The target is a response regulator from Betaproteobacteria, or possibly one domain of it.

Target sequence: MSKNADAILLVEDNPDDAELTKLALSRHGLDGRVTHVSDGMQALDYLHRRNGFTNRSGSNPVLVLLDLKMPLLDGIGVLKEIKGSDLLHNIPVVVLTSSTEPSDLLRAYDAGTNAYIAKPTEFSQFLSAMKHVCEFWININQTAPQTVNATVRNTGFGDLI

Starting design, a 63-residue minibinder with three helices: MSEEAKEIIKQYEKRFKRNVRITRERVKENPGIKEKLRELKEGLSKALDFNAVRVIEEVLKNQ

This is the structural model for those sequences.
């Protein structure tokens, strides 16, 4: 029986930002759970198990970390697709973005984001933010899993030290 | 008030109530989480995650 923790889906087109985010997650023991896609269409293909992800096994991600500023399908489009889907709308979505525009904040919350985090310039602040945001949305503000045979999906930060 | 503003407020209220309910149930299952919520509130406030902070405040107010 697999002790599998559900994935953290990182949607980020900037490879330097993706590596920084993976580093922050690594410092909290979460990097082994990260699936990274580099654009919004790949994110939707992952979530809907289409194209290169048709053979993806497993459940929905436990968390989506989402950048808003991406070419083609931007992060708001991804967010609306997630929150408008009966199968996906309960997945916590945390927007991580360099945008400080008030209109982006309002659009993200209107589309249903769980949190909106402006990327701090200092890595220590980013580490701290990721720790607390992930702990709350992954480990505390989670619906009970669907009734399943003896499988339990409680893989909080404390479990991964 | 415009129809867009009414819908935005309605969506925020629905999501807020849901998150409060979920978090309250976790506290009922494990009361030790209340202390964790206090610690998280400080860090979430510094991270500017005001939705999470508001949920925690509501949960702790009624505990």
């Amino acid at each position: 029986m697999s002790k599998n923790a559900d994935a953290i889906l990182l949607v980020e087109d900037n490879p330097d930002d993706a590596e920084l985010t993976k580093l922050a997650l690594s410092r909290h023991g979460l990097d082994g759970r990260v699936t990274h896609v580099s654009d919004g269409m790949q994110a939707l293909d992952y979530l809907h198990r289409r194209n290169g992800f048709t053979n993806r096994s497993g459940s929905n991600p436990v968390l989506v970390l989402l950048d808003l500023k991406m070419p083609l399908l931007d992060g708001i489009g991804v967010l609306k697709e997630i929150k408008g889907s009966d199968l996906l709308h309960n997945i916590p979505v945390v927007v991580l973005t360099s945008s400080t525009e008030p209109s982006d904040l309002l659009r993200a919350y209107d589309a249903g984001t769980n949190a909106y985090i402006a990327k701090p310039t200092e890595f220590s602040q980013f580490l701290s933010a990721m720790k607390h945001v992930c702990e709350f949305w992954i480990n505390i503000n989670q619906t009970a899993p669907q009734t399943v045979n003896a499988t339990v999906r409680n893989t909080g930060f404390g479990d991964l030290i | 008030m415009s129809e867009e503003a009414k819908e935005i407020i309605k969506q925020y209220e629905k999501r807020f109530k849901r998150n409060v309910r979920i978090t309250r149930e976790r506290v009922k299952e494990n009361p030790g989480i209340k202390e964790k919520l206090r610690e998280l509130k400080e860090g979430l406030s510094k991270a500017l995650d005001f939705n999470a902070v508001r949920v925690i405040e509501e949960v702790l107010k009624n505990q």

The site was largely helical. One face ran from target Ala129 to Ile140 and included His132, Val133, Phe136 and Trp137, with a loop from Asn141 to Thr143 beyond it. Nearby lay Tyr109, Asp110 and a loop leading into the strand at Ala115.

All structures and effects on binding described here were computed, and none was measured. Each variant was built on the best design so far, called the reference, and compared with it.

## Variant 1: position 15

With binder arginine 15 mutated to lysine, predicted binding was weaker. In helix 1, Arg15 had hydrogen-bonded to the backbone of target Tyr109 and packed against Gly112. The variant could not be placed reliably on the target. Lysine keeps the charge, so the loss suggests a need for arginine's flat, hydrogen-donating guanidinium group.

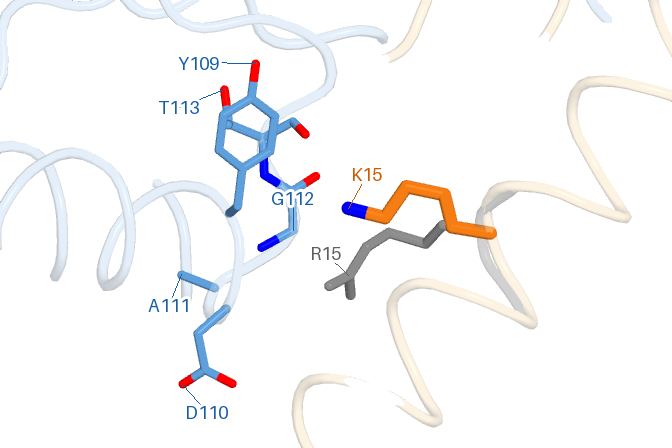
Arginine 15 to lysine, overlaid on the reference pose near target Tyr109, Asp110 and Gly112, with the old side chain gray, the new one orange and target residues blue. Dashes in these pictures mark polar contacts in a single prediction; some don't hold up in repeat predictions, and the text doesn't count them.

## Variant 2: positions 49 and 52

Mutating binder aspartate 49 to glutamine and alanine 52 to glutamate made predicted binding far weaker. Asp49, in the loop before helix 3, had lain against target Ala115 and hydrogen-bonded to Trp137, while Ala52 had packed against Phe136 and Trp137. No trustworthy pose emerged. A charged glutamate probably suited those aromatic rings poorly, but either mutation could have been responsible.

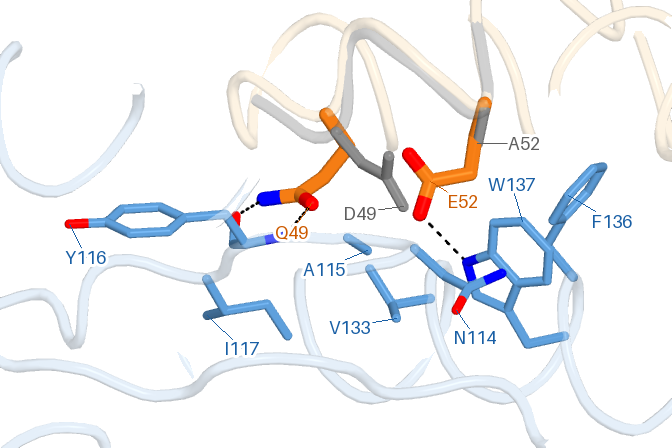
Aspartate 49 to glutamine and alanine 52 to glutamate, with target Ala115, Phe136 and Trp137.

## Variant 3: position 33

Binder isoleucine 33 to threonine left predicted binding about the same. The isoleucine, in helix 2, had rested on target Ile140, which the smaller threonine only grazed. That hydrophobic contact apparently contributed little, and the starting design remained the reference.

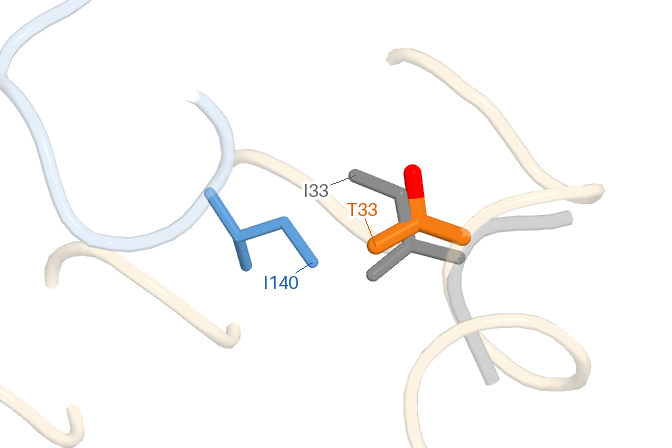
Isoleucine 33 to threonine beside target Ile140.

## Variant 4: position 44

The variant with binder leucine 44 mutated to glycine was predicted to bind worse. From helix 2, Leu44 had packed against target His132, Val133 and Phe136. Glycine offered only a backbone hydrogen bond to His132, which also gained contact with binder Asp49 and lost it with Leu40. These polar contacts seemed a poor substitute for leucine's nonpolar packing.

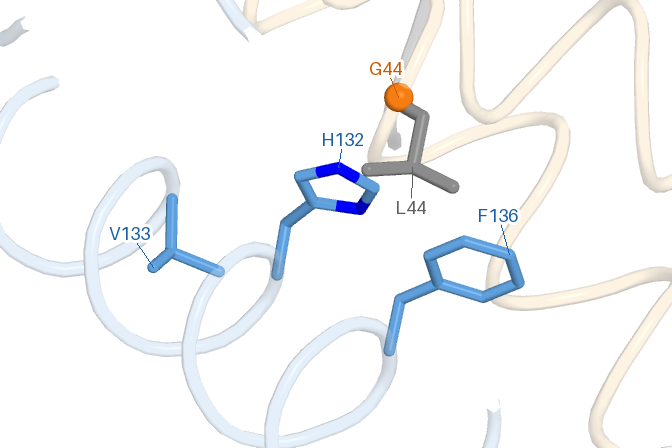
Leucine 44 to glycine, with target His132, Val133 and Phe136.

## Variant 5: positions 11 and 14

With binder glutamine 11 and lysine 14 both mutated to arginine, the design was predicted to bind better. Neither helix 1 residue had touched the target consistently. Arg11 now formed a salt bridge with target Asp110, while Arg14 still had no steady partner. The new charge pair was a plausible explanation, although neither mutation was tested alone. Both were carried forward in the new reference.

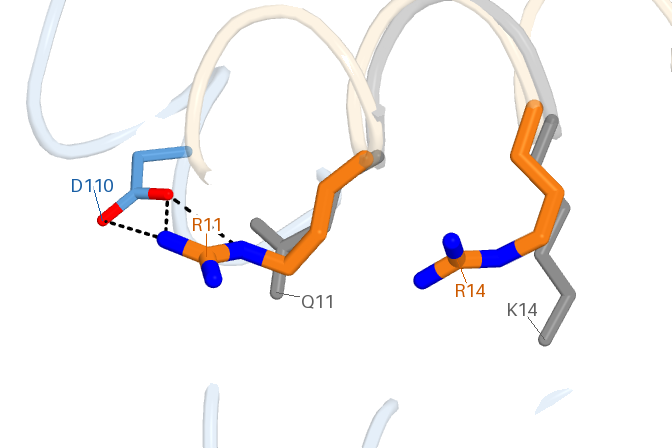
Glutamine 11 to arginine and lysine 14 to arginine, with target Asp110.

## Variant 6: positions 12 and 43

Predicted binding was essentially unchanged by binder tyrosine 12 to aspartate together with glycine 43 to leucine. Tyr12 had no steady contact in this reference, and aspartate only brushed target Tyr109 and Gly112. Leu43 packed against target His132, which glycine had scarcely reached. Elsewhere, binder Arg15 came near the like charge of target Lys83, and binder Arg18 lost its hydrogen bond to target Asn90. Gains and losses may have cancelled, and neither mutation was kept.

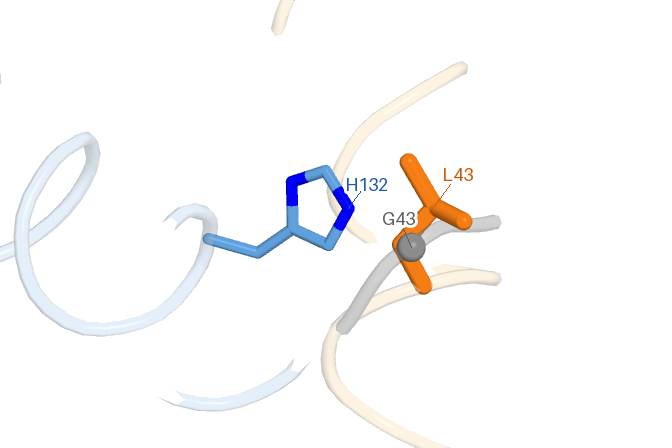
Glycine 43 to leucine beside target His132.

## Variant 7: position 52

Binder alanine 52 to serine gave far weaker predicted binding. Like alanine, serine packed against target Phe136 and Trp137, and it added a hydrogen bond to Trp137, so the contacts alone did not explain the loss. Burying a hydroxyl among aromatic rings may have cost more in lost hydration than the bond returned. A dislike of polarity here would also fit the glutamate in variant 2.

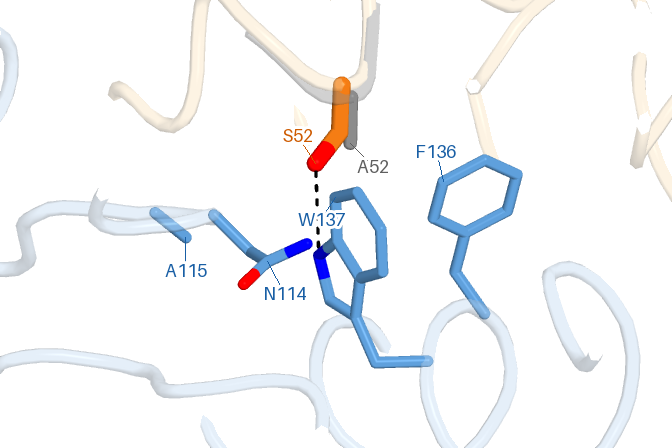
Alanine 52 to serine, with target Phe136 and Trp137.

## Variant 8: position 26

Predicted binding weakened when binder arginine 26 became glutamine. From helix 1, arginine had hydrogen-bonded to the backbone of target Asn139 and Ile140, where a helix ends. Glutamine bonded to the backbone of Gln142 instead. Exposed carbonyls at a helix end favor a positive hydrogen donor, which may explain why a shorter, neutral one fell short.

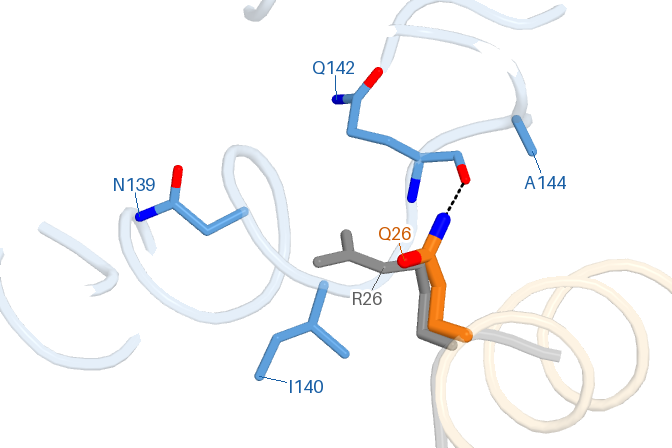
Arginine 26 to glutamine, with target Asn139, Ile140 and Gln142.

## Variant 9: position 44

With binder leucine 44 mutated to methionine, the design was predicted to bind far worse. Leucine's packing against target His132, Val133 and Phe136 gave way to a complex too uncertain to interpret. Methionine is also hydrophobic, so leucine's branched shape probably mattered, though why methionine fared worse than glycine was unclear.

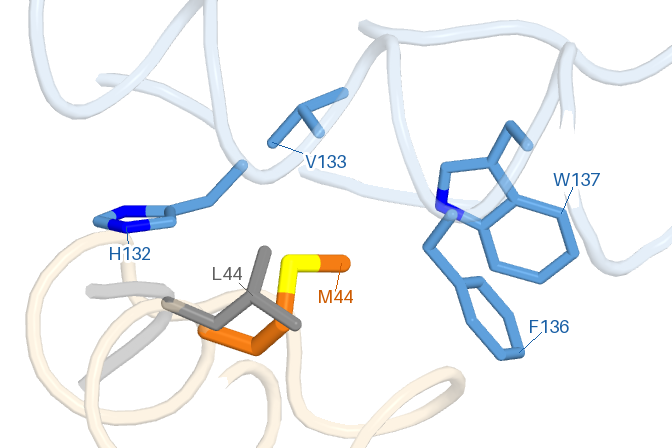
Leucine 44 to methionine, with target His132, Val133 and Phe136.

## Variant 10: position 40

Binder leucine 40 to phenylalanine also made predicted binding much weaker. Leu40, a turn before Leu44 in helix 2, had nestled against target His132, Glu135 and Phe136. The variant found no dependable binding position, perhaps because a rigid ring could not fit between the closely packed helices.

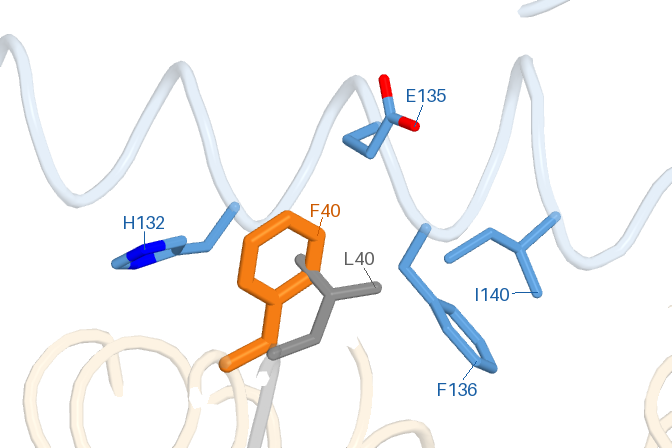
Leucine 40 to phenylalanine, with target His132, Glu135 and Phe136.

## Variant 11: position 26

Mutating binder arginine 26 to methionine weakened predicted binding. The hydrogen bonds to the backbone of target Asn139 and Ile140 disappeared, and methionine merely skimmed those residues and Gln142. Among other shifts, binder Arg15 approached target Lys83. Taken with the glutamine result, this suggested that the position needed arginine's charged tip as well as reach.

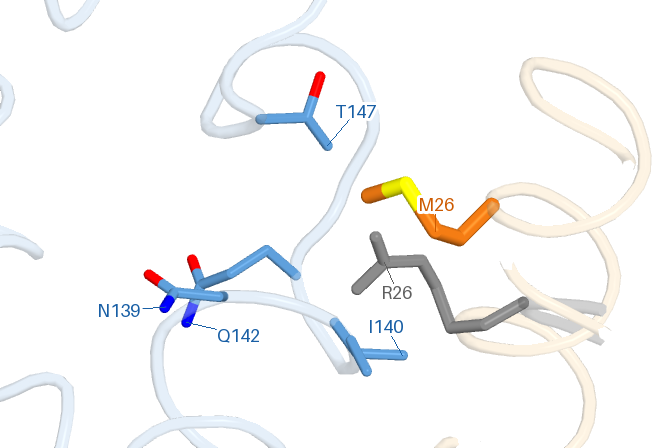
Arginine 26 to methionine, with target Asn139, Ile140 and Gln142.

## Variant 12: position 15

The variant with binder arginine 15 mutated to glutamate was predicted to bind worse. In this reference, arginine had hydrogen-bonded to the backbone of target Tyr109 and Asp110 and packed against Gly112. Glutamate gave these up for a salt bridge with target Lys83, and binder Arg18 lost its bond to target Asn90. A carboxylate cannot donate hydrogen bonds to carbonyls, and the new charge pair apparently did not compensate.

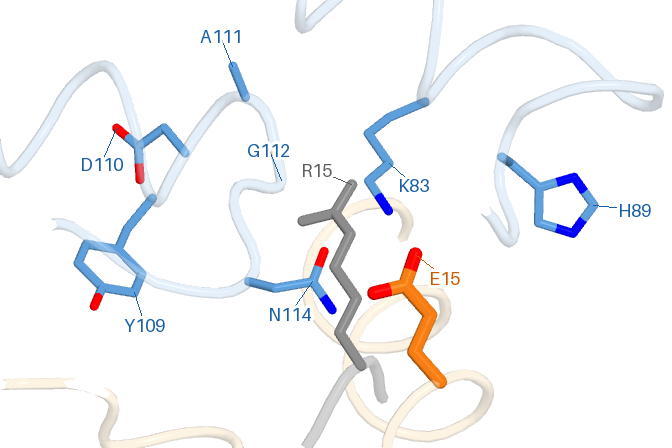
Arginine 15 to glutamate, with target Lys83, Tyr109, Asp110 and Gly112.

## Variant 13: position 19

Binder asparagine 19 to tyrosine strengthened predicted binding. In helix 1, asparagine had packed against target Trp137 and Asn141. Tyrosine kept the Trp137 contact and the hydrogen bond from its own backbone to Asn141, but no longer packed against Asn141. Binder Asn51 now also met Trp137, and binder Asp49 met target Val133. The aromatic ring may have covered the tryptophan better and settled the surrounding interface. This variant became the reference.

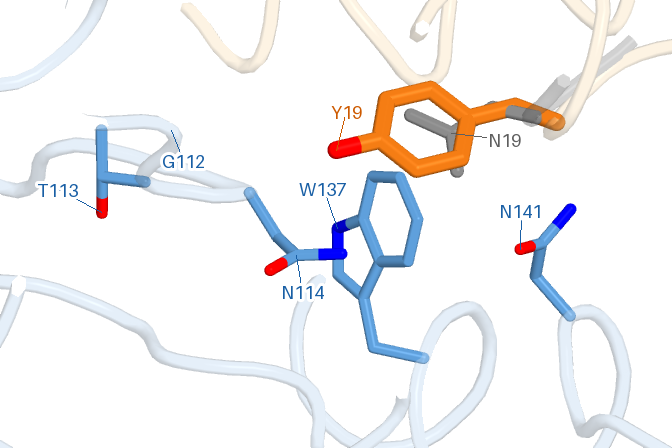
Asparagine 19 to tyrosine, with target Trp137 and Asn141.

## Variant 14: position 49

Predicted binding was far weaker with binder aspartate 49 mutated to glutamate. Both side chains packed against target Ala115 and Val133, but glutamate hydrogen-bonded to Tyr109 in place of Trp137. Binder Asn51 also lost contact with Trp137. The charge was unchanged, so the extra methylene probably carried the carboxylate out of position for the tryptophan's ring NH.

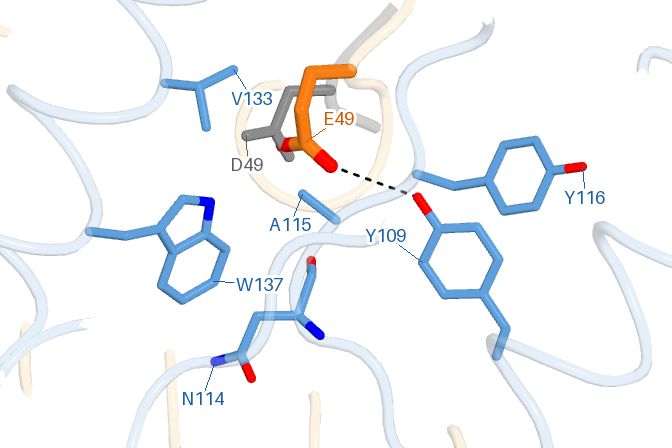
Aspartate 49 to glutamate, with target Tyr109, Ala115, Val133 and Trp137.

## Variant 15: positions 15 and 50

With binder arginine 15 mutated to tyrosine and phenylalanine 50 to leucine, the design was predicted to bind much worse. Tyr15 still lay against target Gly112 but lacked arginine's hydrogen bond to the Asp110 backbone. Residue 50, in helix 3, only grazed target Tyr109 before and after, and binder Asn51 lost contact with target Trp137. The result agreed with the earlier losses at position 15, though Leu50 may have contributed.

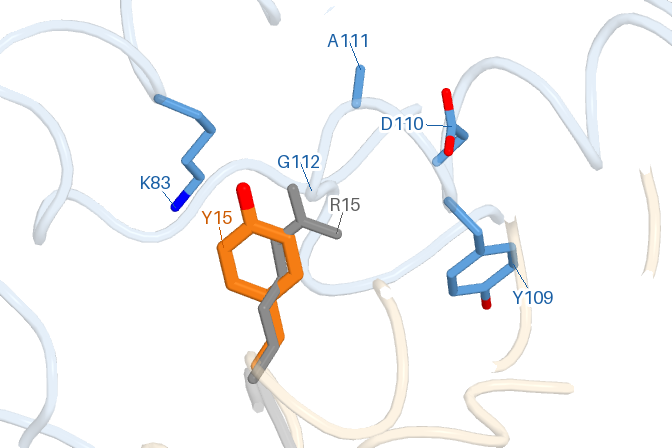
Arginine 15 to tyrosine, with target Tyr109, Asp110 and Gly112.

## Variant 16: position 44

Binder leucine 44 to lysine left predicted binding far weaker. Where leucine had packed against target His132, Val133 and Phe136, lysine made only glancing contact with His132. Binder Ile22 also lost contact with target Gln142. A flexible, charged side chain appeared ill suited to this largely nonpolar patch.

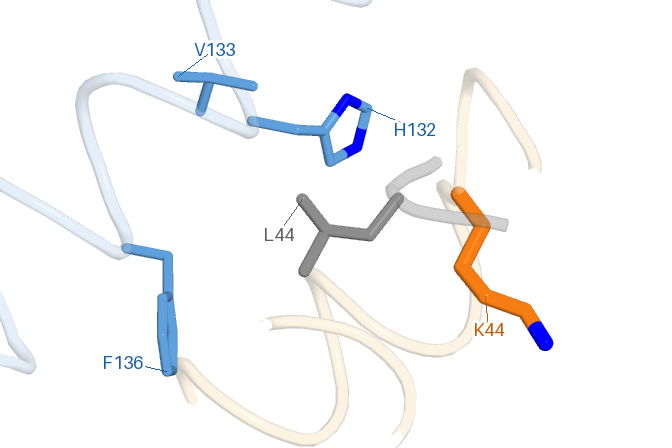
Leucine 44 to lysine, with target His132, Val133 and Phe136.

## Variant 17: positions 55 and 56

The variant with binder valine 55 mutated to threonine and isoleucine 56 to valine was predicted to bind better. Both helix 3 positions packed against target Phe136 before and after, so the contacts did not explain the gain. The new side chains kept their beta-branched shape, and slightly less bulk may have eased the fit, but their effects could not be separated. Both entered the reference.

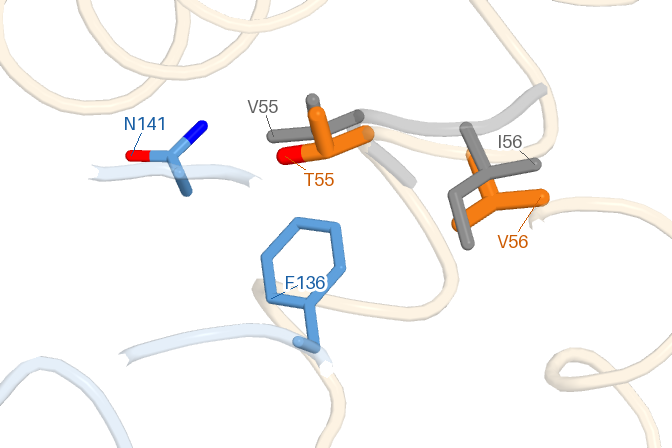
Valine 55 to threonine and isoleucine 56 to valine, with target Phe136.

## Variant 18: positions 37 and 44

Mutating binder leucine 37 to tyrosine and leucine 44 to tryptophan gave much weaker predicted binding. In helix 2, Leu37 had packed against target Phe136 and Ile140, and Leu44 against His132, Val133 and Phe136. The variant had no reliable pose. The large rings probably crowded this face, although neither could be blamed alone.

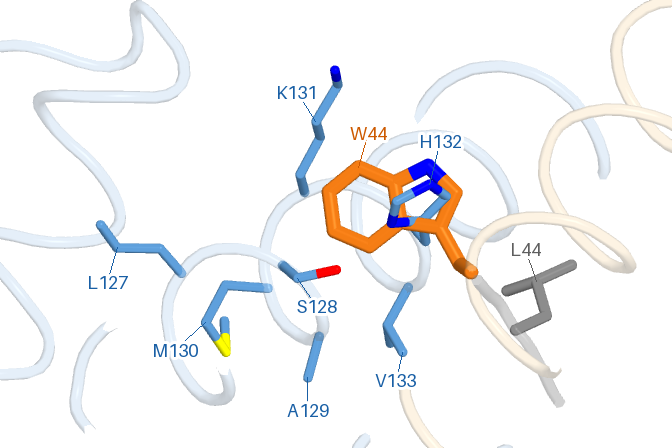
Leucine 44 to tryptophan, overlaid on the reference pose near target Ala129, His132 and Val133.

## Variant 19: position 49

With binder aspartate 49 mutated to proline, the design was predicted to bind far worse. Aspartate had packed against target Val133 and hydrogen-bonded to Trp137, whereas the variant could not be positioned with confidence. Proline's side chain cannot make that bond, and its ring may also have distorted the loop.

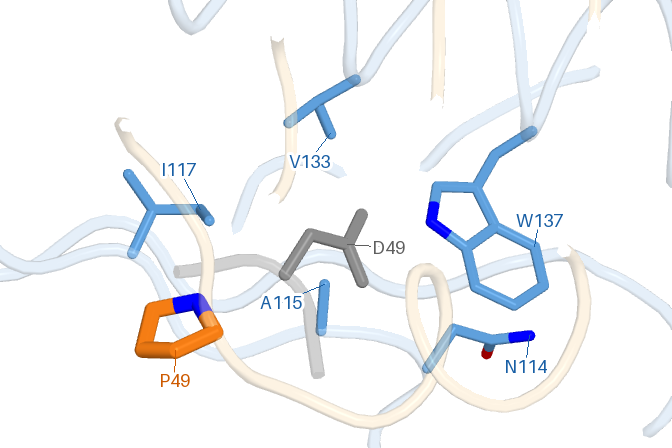
Aspartate 49 to proline, overlaid on the reference pose near target Ala115, Val133 and Trp137.

## The final design

Variant 17 was the best overall, with a confidently modelled interface and far stronger predicted binding than the start. It carried Arg11, Arg14, Tyr19, Thr55 and Val56.

Final sequence: MSEEAKEIIKRYERRFKRYVRITRERVKENPGIKEKLRELKEGLSKALDFNAVRTVEEVLKNQ

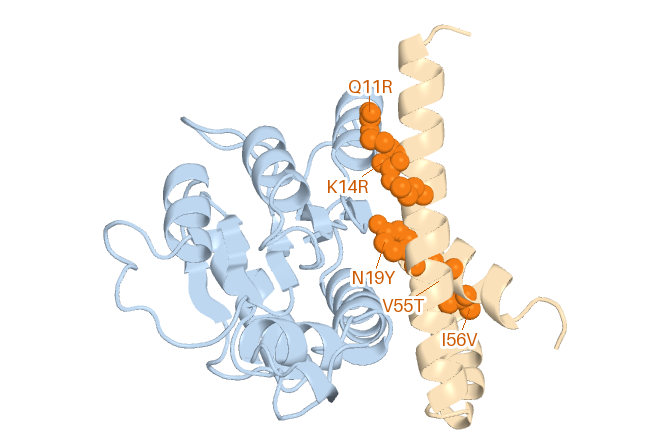
The whole final complex, with the target pale blue, the binder pale orange and side chains that differ from the start as orange spheres.

## What the target wanted

The predictions favored close nonpolar packing on target His132, Val133, Phe136 and Trp137. That meant leucine at binder positions 40 and 44, alanine at 52 and tyrosine at 19. Binder Leu37, Thr55 and Val56 also lined Phe136, though none was tested alone.

They also favored precisely placed polar groups: binder Asp49 for target Trp137, binder Arg15 for the backbone at target Tyr109 and Asp110, and binder Arg26 for the backbone around target Asn139. Binder Arg11, opposite target Asp110, was part of a favored pair. Binder position 33 tolerated threonine, and positions 12 and 43 tolerated a joint change.

The predictions argued against larger rings at binder positions 40 and 44, polarity at 52, a longer side chain or proline at 49, and replacing Arg15 or Arg26. Even conservative swaps could weaken predicted binding, and a new hydrogen bond or salt bridge did not reliably repay the fit it disturbed.